# Mutating an antibody Fv against a putative pterin-4-alpha-carbinolamine dehydratase

A leucine on a helix near the target's C terminus stood at the centre of the site, ringed by hydrophobic side chains from the starting antibody's VH domain. VL faced an acidic helix alongside it. The target was a putative pterin-4-alpha-carbinolamine dehydratase from Micrococcaceae. All structures and effects on binding described here were computed, and none was measured.

Target sequence: MSPDEVLNTEELERNLQRLPGWSYEAGTLRTRVACASAQQAIDLFAEIAELAQQAEHHPDVDWRFDKLLIALTSHDVGGKITARDVALAQQISHAVLAAQADLG

Starting design: VH: EVQLVQSGAEVKKPGSSVKVSCKASGGTDIFAMISWVRQAPGQGLEWMGVIFLLLGSANYAQKFQGRVTITADESTSTAYMELSSLRSEDTAVYYCARRGKRTQKGTRSYYWGQGTLVTVSS VL: NFMLTQPHSVSESPGKTVTISCTRSSGKLYNRYAQWYQQRPGSAPTTVIYDKKPWPSGVPDRFSGSIDSSSNSASLTISGLKTEDEADYYCQSYDPSKQSTVFGGGTKLTVL

Modelled complex:
């Protein structure tokens, strides 16, 4: 599947099974990250931002003290989920767990 | 506290496989990251790979890709590392390392197993 | 992957302070990935620094960690050196883009 191709319902369901800690709502993949401190949330946000820059694909990030609320969608295809959203969600999941934060 | 107990030392022939176990006491955390690290005689620590329990996926160092398999059985709190096509340069002490539960202060640590000596000789 | 460079050895007298450096060759070194391990001869490694602080409980407060963004390095500082601190020390960092871990080459600390 090309990175710009919108996932159909079946594809989305399969990919969600491989994204524990993420949920789907209204064209958006969402997760919550719980850190040990506000400083750790800042550091993890910086890491996620670097991943986004490398992928040339960016989430919406809402920083709230020691937590990050993360939302992914592909605005260039009408706010739908593409392979780019799934790939970046997977990278974020690994970074969160490696940073010893909680996902979901 | 987490305590990690590994399986005993093994002597292996070149070309064979070894499977080392690592059993945790004190419970598990679905957010655990379980790593395998080896140390050849007189050498430093060498990362082999990791399994992320929440994700059900393992990642391996490129050097070991295709020869190493890391798995976990959370019903027994045991992780496994299997290394195939053994060579003499695989002679090393093999360690597991596992992150503990988040403390009430929100921090975690890694706990190390005692190590398993694997000797590969003809 | 990046490399983590540590001095091969450092030495200092009892009661003094030593700092062991760990420099990352490329990409940014973040606090949460700069962990330190102590290994005494014949023993498994143990964790002495997690997230800049001594952890787990039982690691003396005289151990501390820091990150210097400008030099892209982490440091382990041990004050009030004791002969029991003589060991090999390894830093560790994670590469999220490769989902892999890197260890430094290790530093032999001698307490003279």
């Amino acid at each position: 599947m090309s990175p710009d191709e919108v996932l159909n319902t079946e594809e989305l369901e399969r990919n969600l099974q491989r994204l524990p800690g993420w949920s789907y709502e209204a064209g958006t993949l969402r997760t919550r990250v719980a850190c040990a401190s506000a400083q750790q949330a800042i550091d993890l946000f910086a890491e996620i931002a670097e991943l986004a820059q490398q992928a040339e694909h960016h989430p919406d990030v809402d920083w709230r003290f020691d937590k990050l609320l993360i939302a992914l969608t592909s605005h260039d295809v009408g706010g739908k989920i593409t392979a780019r959203d799934v790939a970046l969600a997977q990278q974020i999941s690994h970074a969160v767990l490696a940073a010893q934060a909680d996902l979901g | 506290e987490v305590q990690l107990v590994q399986s005993g030392a093994e002597v292996k022939k070149p070309g064979s496989s070894v499977k080392v176990s690592c059993k945790a006491s004190g419970g598990t955390d679905i957010f655990a990251m379980i790593s395998w690290v080896r140390q050849a005689p007189g050498q430093g620590l060498e990362w082999m790979g990791v399994i992320f329990l929440l994700l059900g996926s393992a990642n391996y160092a490129q050097k070991f890709q295709g020869r190493v398999t890391i798995t976990a059985d959370e019903s027994t709190s045991t992780a496994y590392m299997e290394l195939s096509s053994l060579r003499s340069e695989d002679t090393a002490v093999y360690y597991c390392a596992r992150r503990g539960k988040r403390t009430q202060k929100g921090t975690r640590s890694y706990y190390w197993g005692q190590g398993t000596l694997v000797t590969v000789s003809s | 992957n990046f490399m983590l460079t540590q001095p091969h050895s450092v030495s200092e007298s009892p009661g003094k302070t030593v700092t062991i450096s760990c420099t990352r060759s490329s990409g940014k070194l973040y606090n949460r990935y700069a962990q330190w391990y102590q290994q005494r001869p014949g023993s498994a490694p143990t964790t002495v620094i997690y997230d800049k602080k001594p952890w787990p409980s039982g690691v003396p407060d005289r151990f501390s960690g820091s990150i210097d963004s400008s030099s892209n390095s982490a440091s382990l500082t041990i004050s009030g050196l004791k002969t029991e601190d003589e060991a090999d020390y390894y830093c560790q960092s994670y590469d999220p883009s490769k989902q892999s871990t890197v260890f430094g080459g290790g530093t032999k600390l001698t307490v003279l």

Antibody residues are marked VH or VL and numbered sequentially along each chain, without an antibody numbering scheme. Unmarked residues belong to the target.

Candidate 1. VH F31H and VH F52E were combined with VL Y30N and VL Q99Y. Both phenylalanines had rested on L97, VL Y30 had hydrogen-bonded to E50, and VL Q99 had touched H94. The candidate came out far behind the starting design in the prediction. It had no reliable pose, though placing polar groups around L97 was a plausible cost.

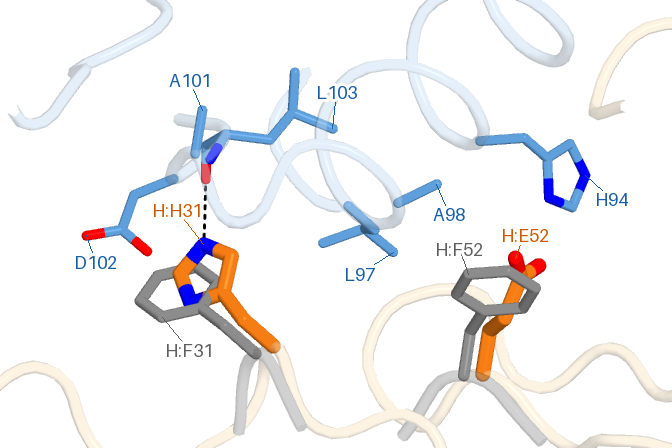
VH F31H and VH F52E near H94, L97 and D102, with old side chains gray, new ones orange and target residues blue. Each close-up shows one of several predicted models, with close polar atoms joined by dashes; only those that persist from model to model count as bonds in the text.

Candidate 2. VH R102A and VH R108S removed the CDR-H3 arginines that had formed salt bridges with D102. VL Y33R replaced a ring lying against E47, A98 and A99, and VL P96A a proline touching E47. The modelled interface improved, and this became the working design. VL R33 formed a salt bridge with E47, VL A96 met E47 and L51, and VH A102 touched Q100, while VH S108 had no steady partner. Added positive charge may have suited the acidic helix, but no mutation could be credited alone.

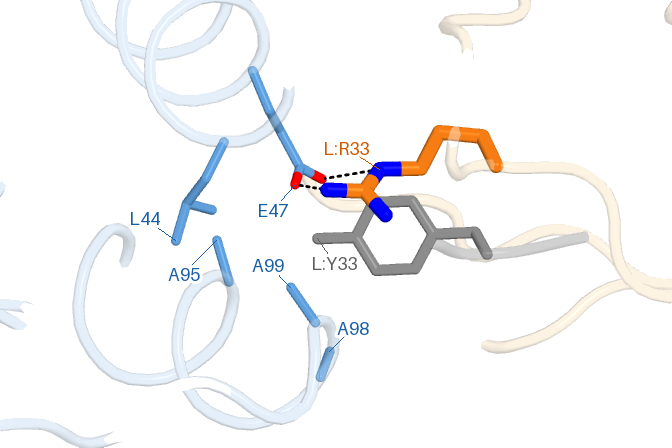
VL Y33R with target residues E47, A98 and A99.

Candidate 3. VH M33V shortened a CDR-H1 side chain that had touched A98. VL Y30F removed the hydroxyl from a CDR-L1 tyrosine that had leaned on A46 and hydrogen-bonded to E50. The pair was predicted to bind more tightly and was carried forward. VH V33 now met L97, VL F30 lay on A46 and E47, and the backbone of VH G100 gained a hydrogen bond to Q100. Better nonpolar packing at either position may have outweighed the lost bond.

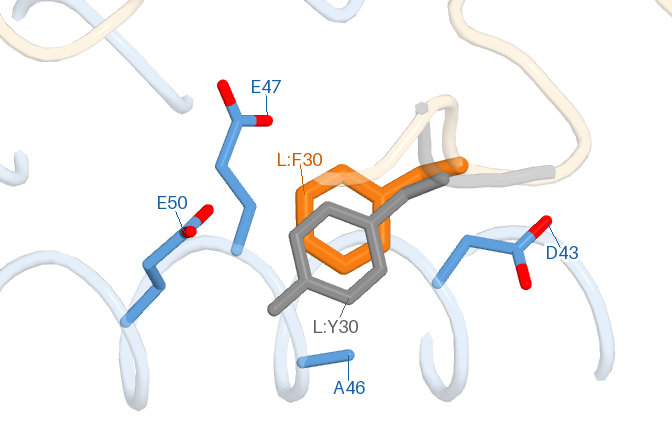
VL Y30F beside target residues A46, E47 and E50.

Candidate 4. VL R32P replaced a CDR-L1 arginine that had touched Q39 and formed a salt bridge with D43. Predicted binding was about the same, and the mutation was not kept. The proline only grazed Q40, which suggested that the salt bridge had been worth little overall, as is common for ion pairs exposed to water.

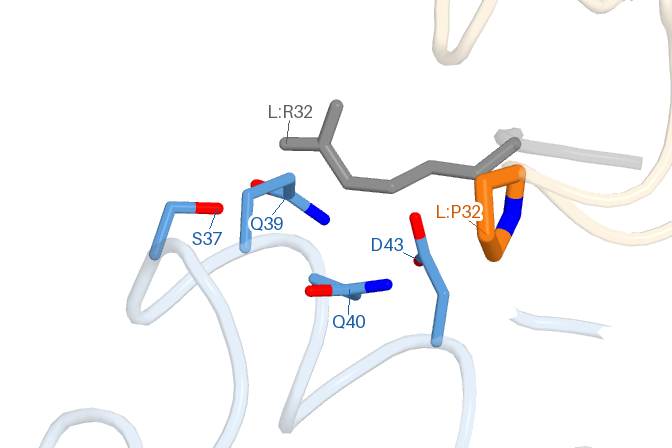
VL R32P near target residues Q39, Q40 and D43.

Candidate 5. VL F30W enlarged the ring lying on A46 and E47. It came out level with the working design in the prediction, so phenylalanine stayed. The tryptophan contacted A46 and hydrogen-bonded to E50, while the bond from VH G100 to Q100 disappeared. The position apparently had room for a larger aromatic, but a bond to E50 brought no net gain.

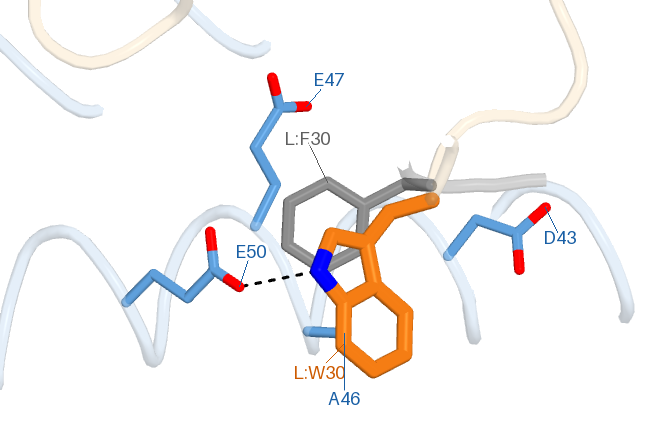
VL F30W with target residues A46, E47 and E50.

Candidate 6. VH F52L and VH L55Y altered CDR-H2 residues that had both covered H94 and L97. They came with VH R99N and VL Y94L, at positions that had touched A98. The modelled interface deteriorated sharply. The Fv could not be placed with confidence, so no new contacts were available to explain the loss.

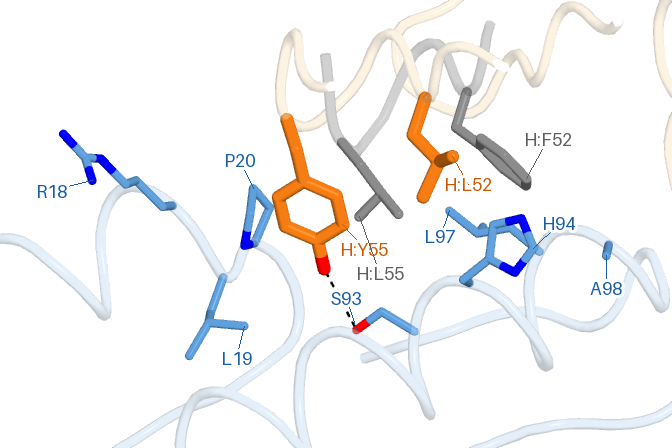
VH L55Y and VH F52L among target residues P20, H94, L97 and A98.

Candidate 7. Within CDR-H2, VH F52I replaced the ring on H94, L97 and A98, and VH L54H replaced the leucine against P20 and L97. This candidate was predicted to bind much more weakly. Its pose was uncertain, but a branched isoleucine may have fitted poorly where a flat ring had been, or histidine may have been too polar for the patch.

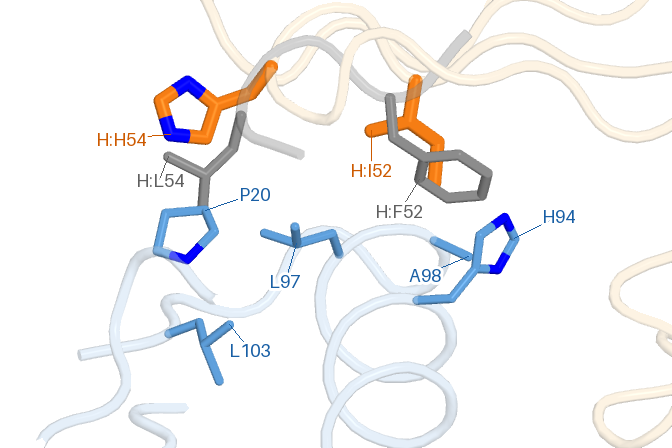
VH F52I and VH L54H near target residues P20, H94 and L97.

Candidate 8. VH S108D put an acid in CDR-H3, replacing a serine that hydrogen-bonded to Q100 in the working design. The prediction was essentially unchanged, and serine was retained. The aspartate made no lasting contact with the target, so the serine's bond had probably contributed little.

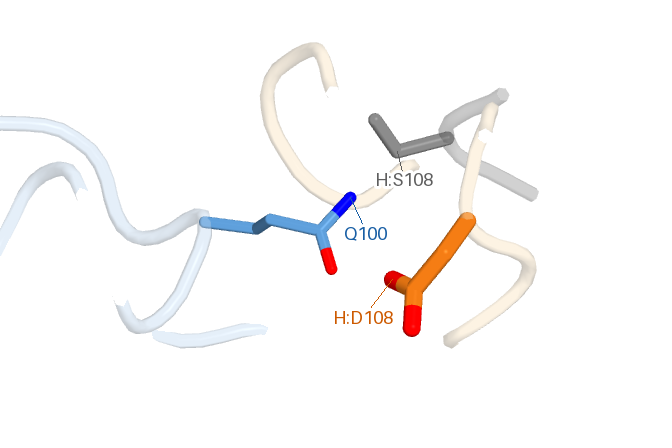
VH S108D and target residue Q100.

Candidate 9. VH K101Y exchanged a CDR-H3 lysine lying against D102 for an uncharged aromatic. The candidate came out behind in the prediction. The tyrosine touched Q100 instead, and VL R32 lost its packing against D43. A flexible, positive side chain probably suited the acidic D102 better.

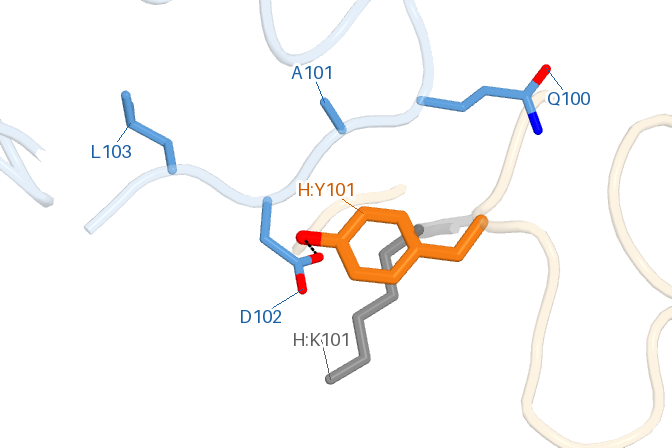
VH K101Y beside target residues Q100 and D102.

Candidate 10. VH L54K introduced a charge at the leucine touching P20 and L97, while VH S57V removed a CDR-H2 hydroxyl that had hydrogen-bonded to H94. Much weaker binding was predicted. The lysine still touched L97 and bonded to the backbone of L103, but no longer met P20. The valine merely rested on H94, and VL Y50 lost a hydrogen bond to Q100. The new bond seemingly could not repay these losses, though the two mutations' shares were unknown.

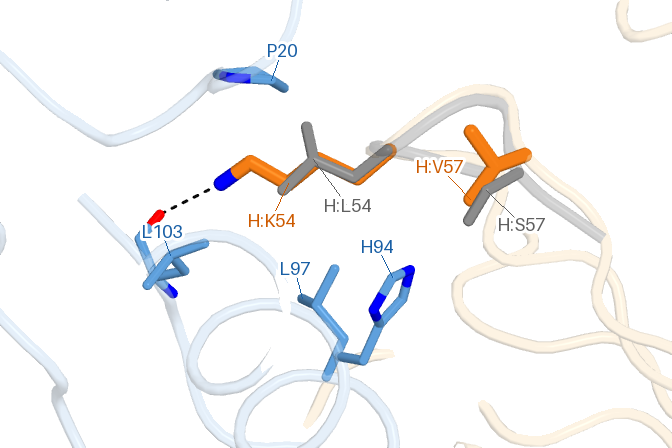
VH L54K and VH S57V with target residues P20, H94, L97 and L103.

Candidate 11. VH L54N, at the contact with P20 and L97, was joined by VL N31Y, VL Y50W and VL Y94W. The old VL residues had touched D43, Q100 and A98, respectively. The candidate fell far behind in the prediction and had no dependable pose. Lost hydrophobic contact in VH and crowding by larger rings in VL were both possible causes.

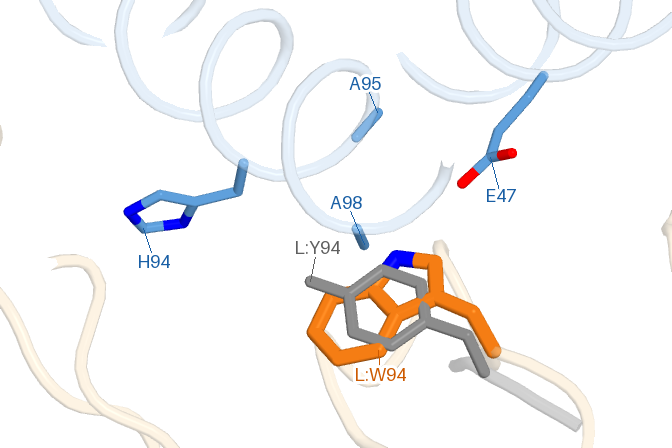
VL Y94W near target residues E47, H94 and A98.

Candidate 12. VH F52L removed the ring over H94, L97 and A98, alongside VH S108F, VH S109A and VL Y50N. VH S108 and the framework residue VL Y50 had hydrogen-bonded to Q100, which VH S109 had only brushed. The modelled interface deteriorated greatly, leaving no trustworthy contacts. Since VH S108 had given up its bond harmlessly in candidate 8, that loss alone was an unlikely cause.

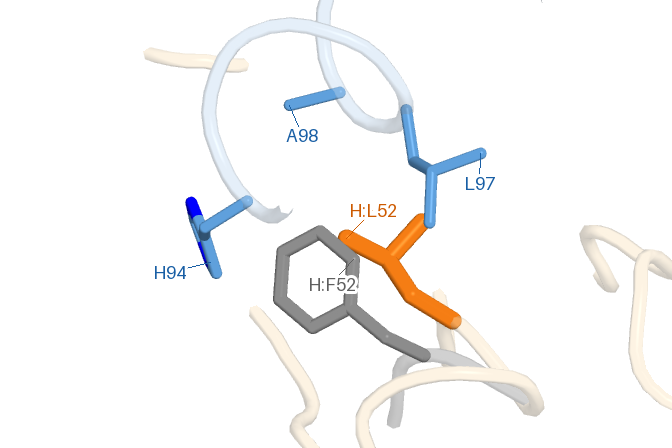
VH F52L with target residues H94, L97 and A98.

Candidate 13. The mutations were VH V33E, VH R99T, VL F30P and VL Y94H. The valine had touched L97, the arginine A98 and Q100, the phenylalanine A46 and E47, and the tyrosine A98. The Fv was predicted to bind far more weakly, and its placement was unresolved. An acid beside the nonpolar L97 was one of several possible liabilities.

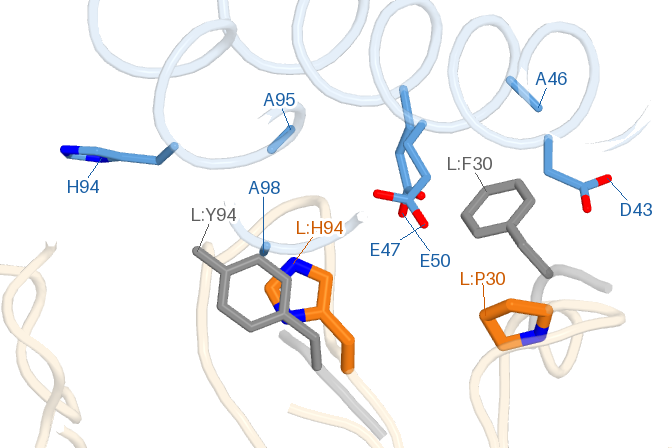
VL F30P and VL Y94H near target residues A46, E47 and A98.

Candidate 14. VH L54W put a bulky ring at the contact with P20 and L97, and VH K101Y again replaced the lysine next to D102. The pair came out far behind in the prediction, without a credible pose. The drop exceeded that for VH K101Y alone, suggesting that tryptophan added a penalty, perhaps by fitting the patch less well than leucine.

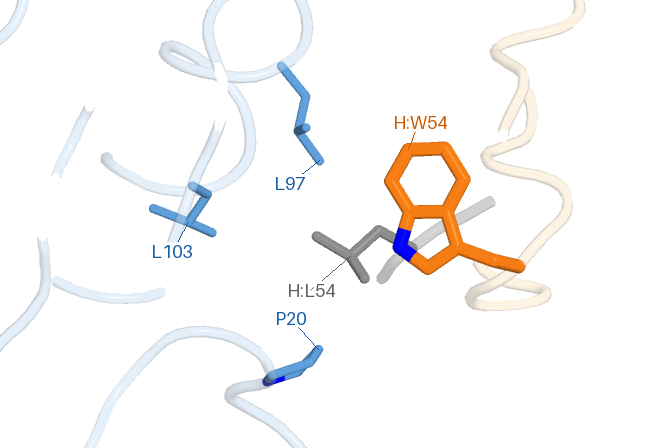
VH L54W laid onto the earlier design's pose, with target residues P20, L97 and L103.

Candidate 15. VH F52Y and VH S57T made small changes to residues that had contacted H94. VL F30R replaced the ring on A46 and E47, and VL Y94N the ring on A98. The modelled interface deteriorated severely. With no reliable structure, it remained unclear whether the arginine reached the acidic helix or which mutation did the damage.

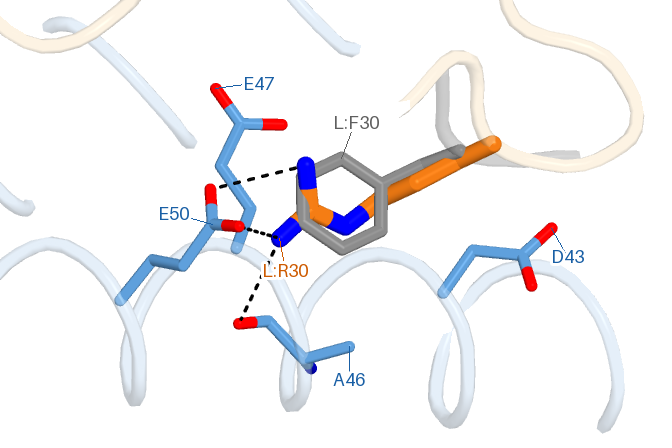
VL F30R beside target residues D43, A46, E47 and E50.

Candidate 16. VH R99M replaced a CDR-H3 arginine that had lain against A98 and Q100 without forming a salt bridge to the target. The candidate came out ahead in the prediction and became the working design. Methionine touched the same residues, so the contacts did not explain the gain. It may have supplied similar packing without the cost of drawing a charge out of water.

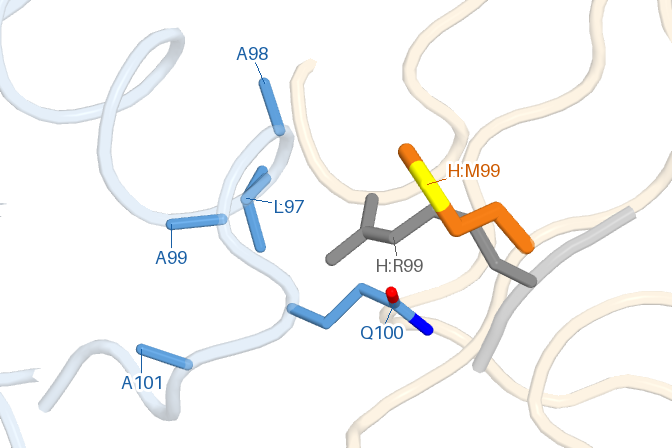
VH R99M with target residues L97, A98 and Q100.

Candidate 17. VH L55W enlarged a leucine nestled among P20, S93, H94 and L97. VL Y50W replaced the tyrosine that had hydrogen-bonded to Q100 and the backbone of A99. Binding was predicted to be much weaker. No firm pose emerged, but tryptophan may have been too large for either site or unable to reproduce the tyrosine's bonds.

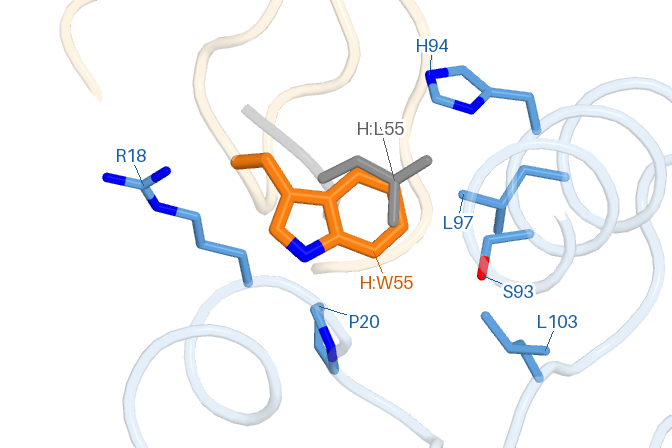
VH L55W laid onto the earlier design's pose, near target residues P20, S93, H94 and L97.

Candidate 18. VH V33D and VH L55T put polar groups at positions touching L97. VH K101D reversed the charge of a lysine that by now formed a salt bridge with D102, and VL A96P restored proline where alanine had met L51. The candidate finished far behind in the prediction. Its contacts could not be established, though repulsion from D102 and poorer hydrophobic cover of L97 were plausible reasons.

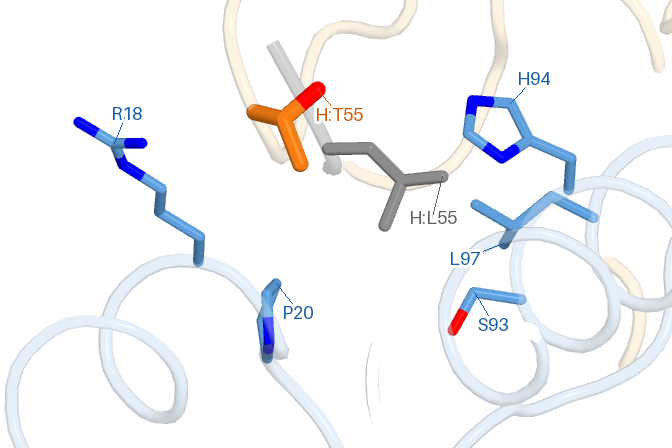
VH L55T laid onto the earlier design's pose, with target residues P20, S93, H94 and L97.

Candidate 16 was the best design overall, with a confidently modelled interface, and was predicted to bind far more tightly than the start. It carried VH M33V, VH R99M, VH R102A, VH R108S, VL Y30F, VL Y33R and VL P96A.

Final design: VH: EVQLVQSGAEVKKPGSSVKVSCKASGGTDIFAVISWVRQAPGQGLEWMGVIFLLLGSANYAQKFQGRVTITADESTSTAYMELSSLRSEDTAVYYCARMGKATQKGTSSYYWGQGTLVTVSS VL: NFMLTQPHSVSESPGKTVTISCTRSSGKLFNRRAQWYQQRPGSAPTTVIYDKKPWPSGVPDRFSGSIDSSSNSASLTISGLKTEDEADYYCQSYDASKQSTVFGGGTKLTVL

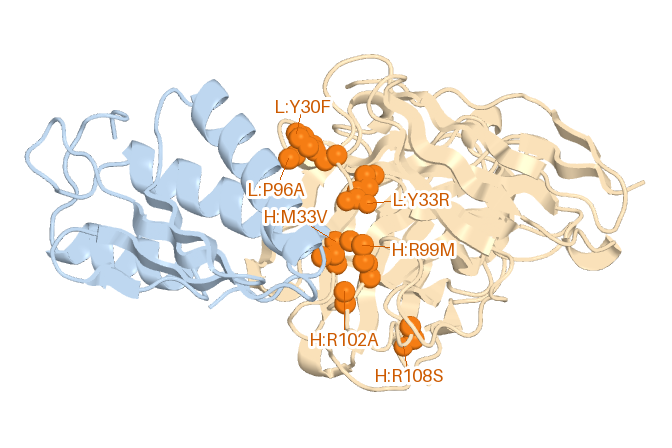
The whole final complex, with the target pale blue, the binder pale orange and side chains that differ from the start as orange spheres.

The predictions favored a hydrophobic cap over L97 and its neighbours P20, H94 and A98, built from VH F31, VH V33, VH F52, VH L54 and VH L55, with VH S57 hydrogen-bonding to H94. Against A98 and Q100, they preferred uncharged methionine to arginine at VH 99. The best design also kept VL Y94 on A98 and held Q100 through hydrogen bonds from VL Y50 and the CDR-H3 backbone. Lysine was favored over tyrosine at VH 101, beside D102, while phenylalanine and tryptophan served about equally at VL 30 on the acidic helix.

The predictions argued against disturbing VH F52, VH L54, VH L55, VL Y50 or VL Y94. Every candidate that changed one fell far behind, whether the replacement was polar, bulky or conservative, although none of these positions was mutated alone. By contrast, VL R32 and VH S108 gave up polar contacts at little modelled cost. The predictions thus favored preserving the close nonpolar fit around L97 over collecting extra hydrogen bonds or salt bridges.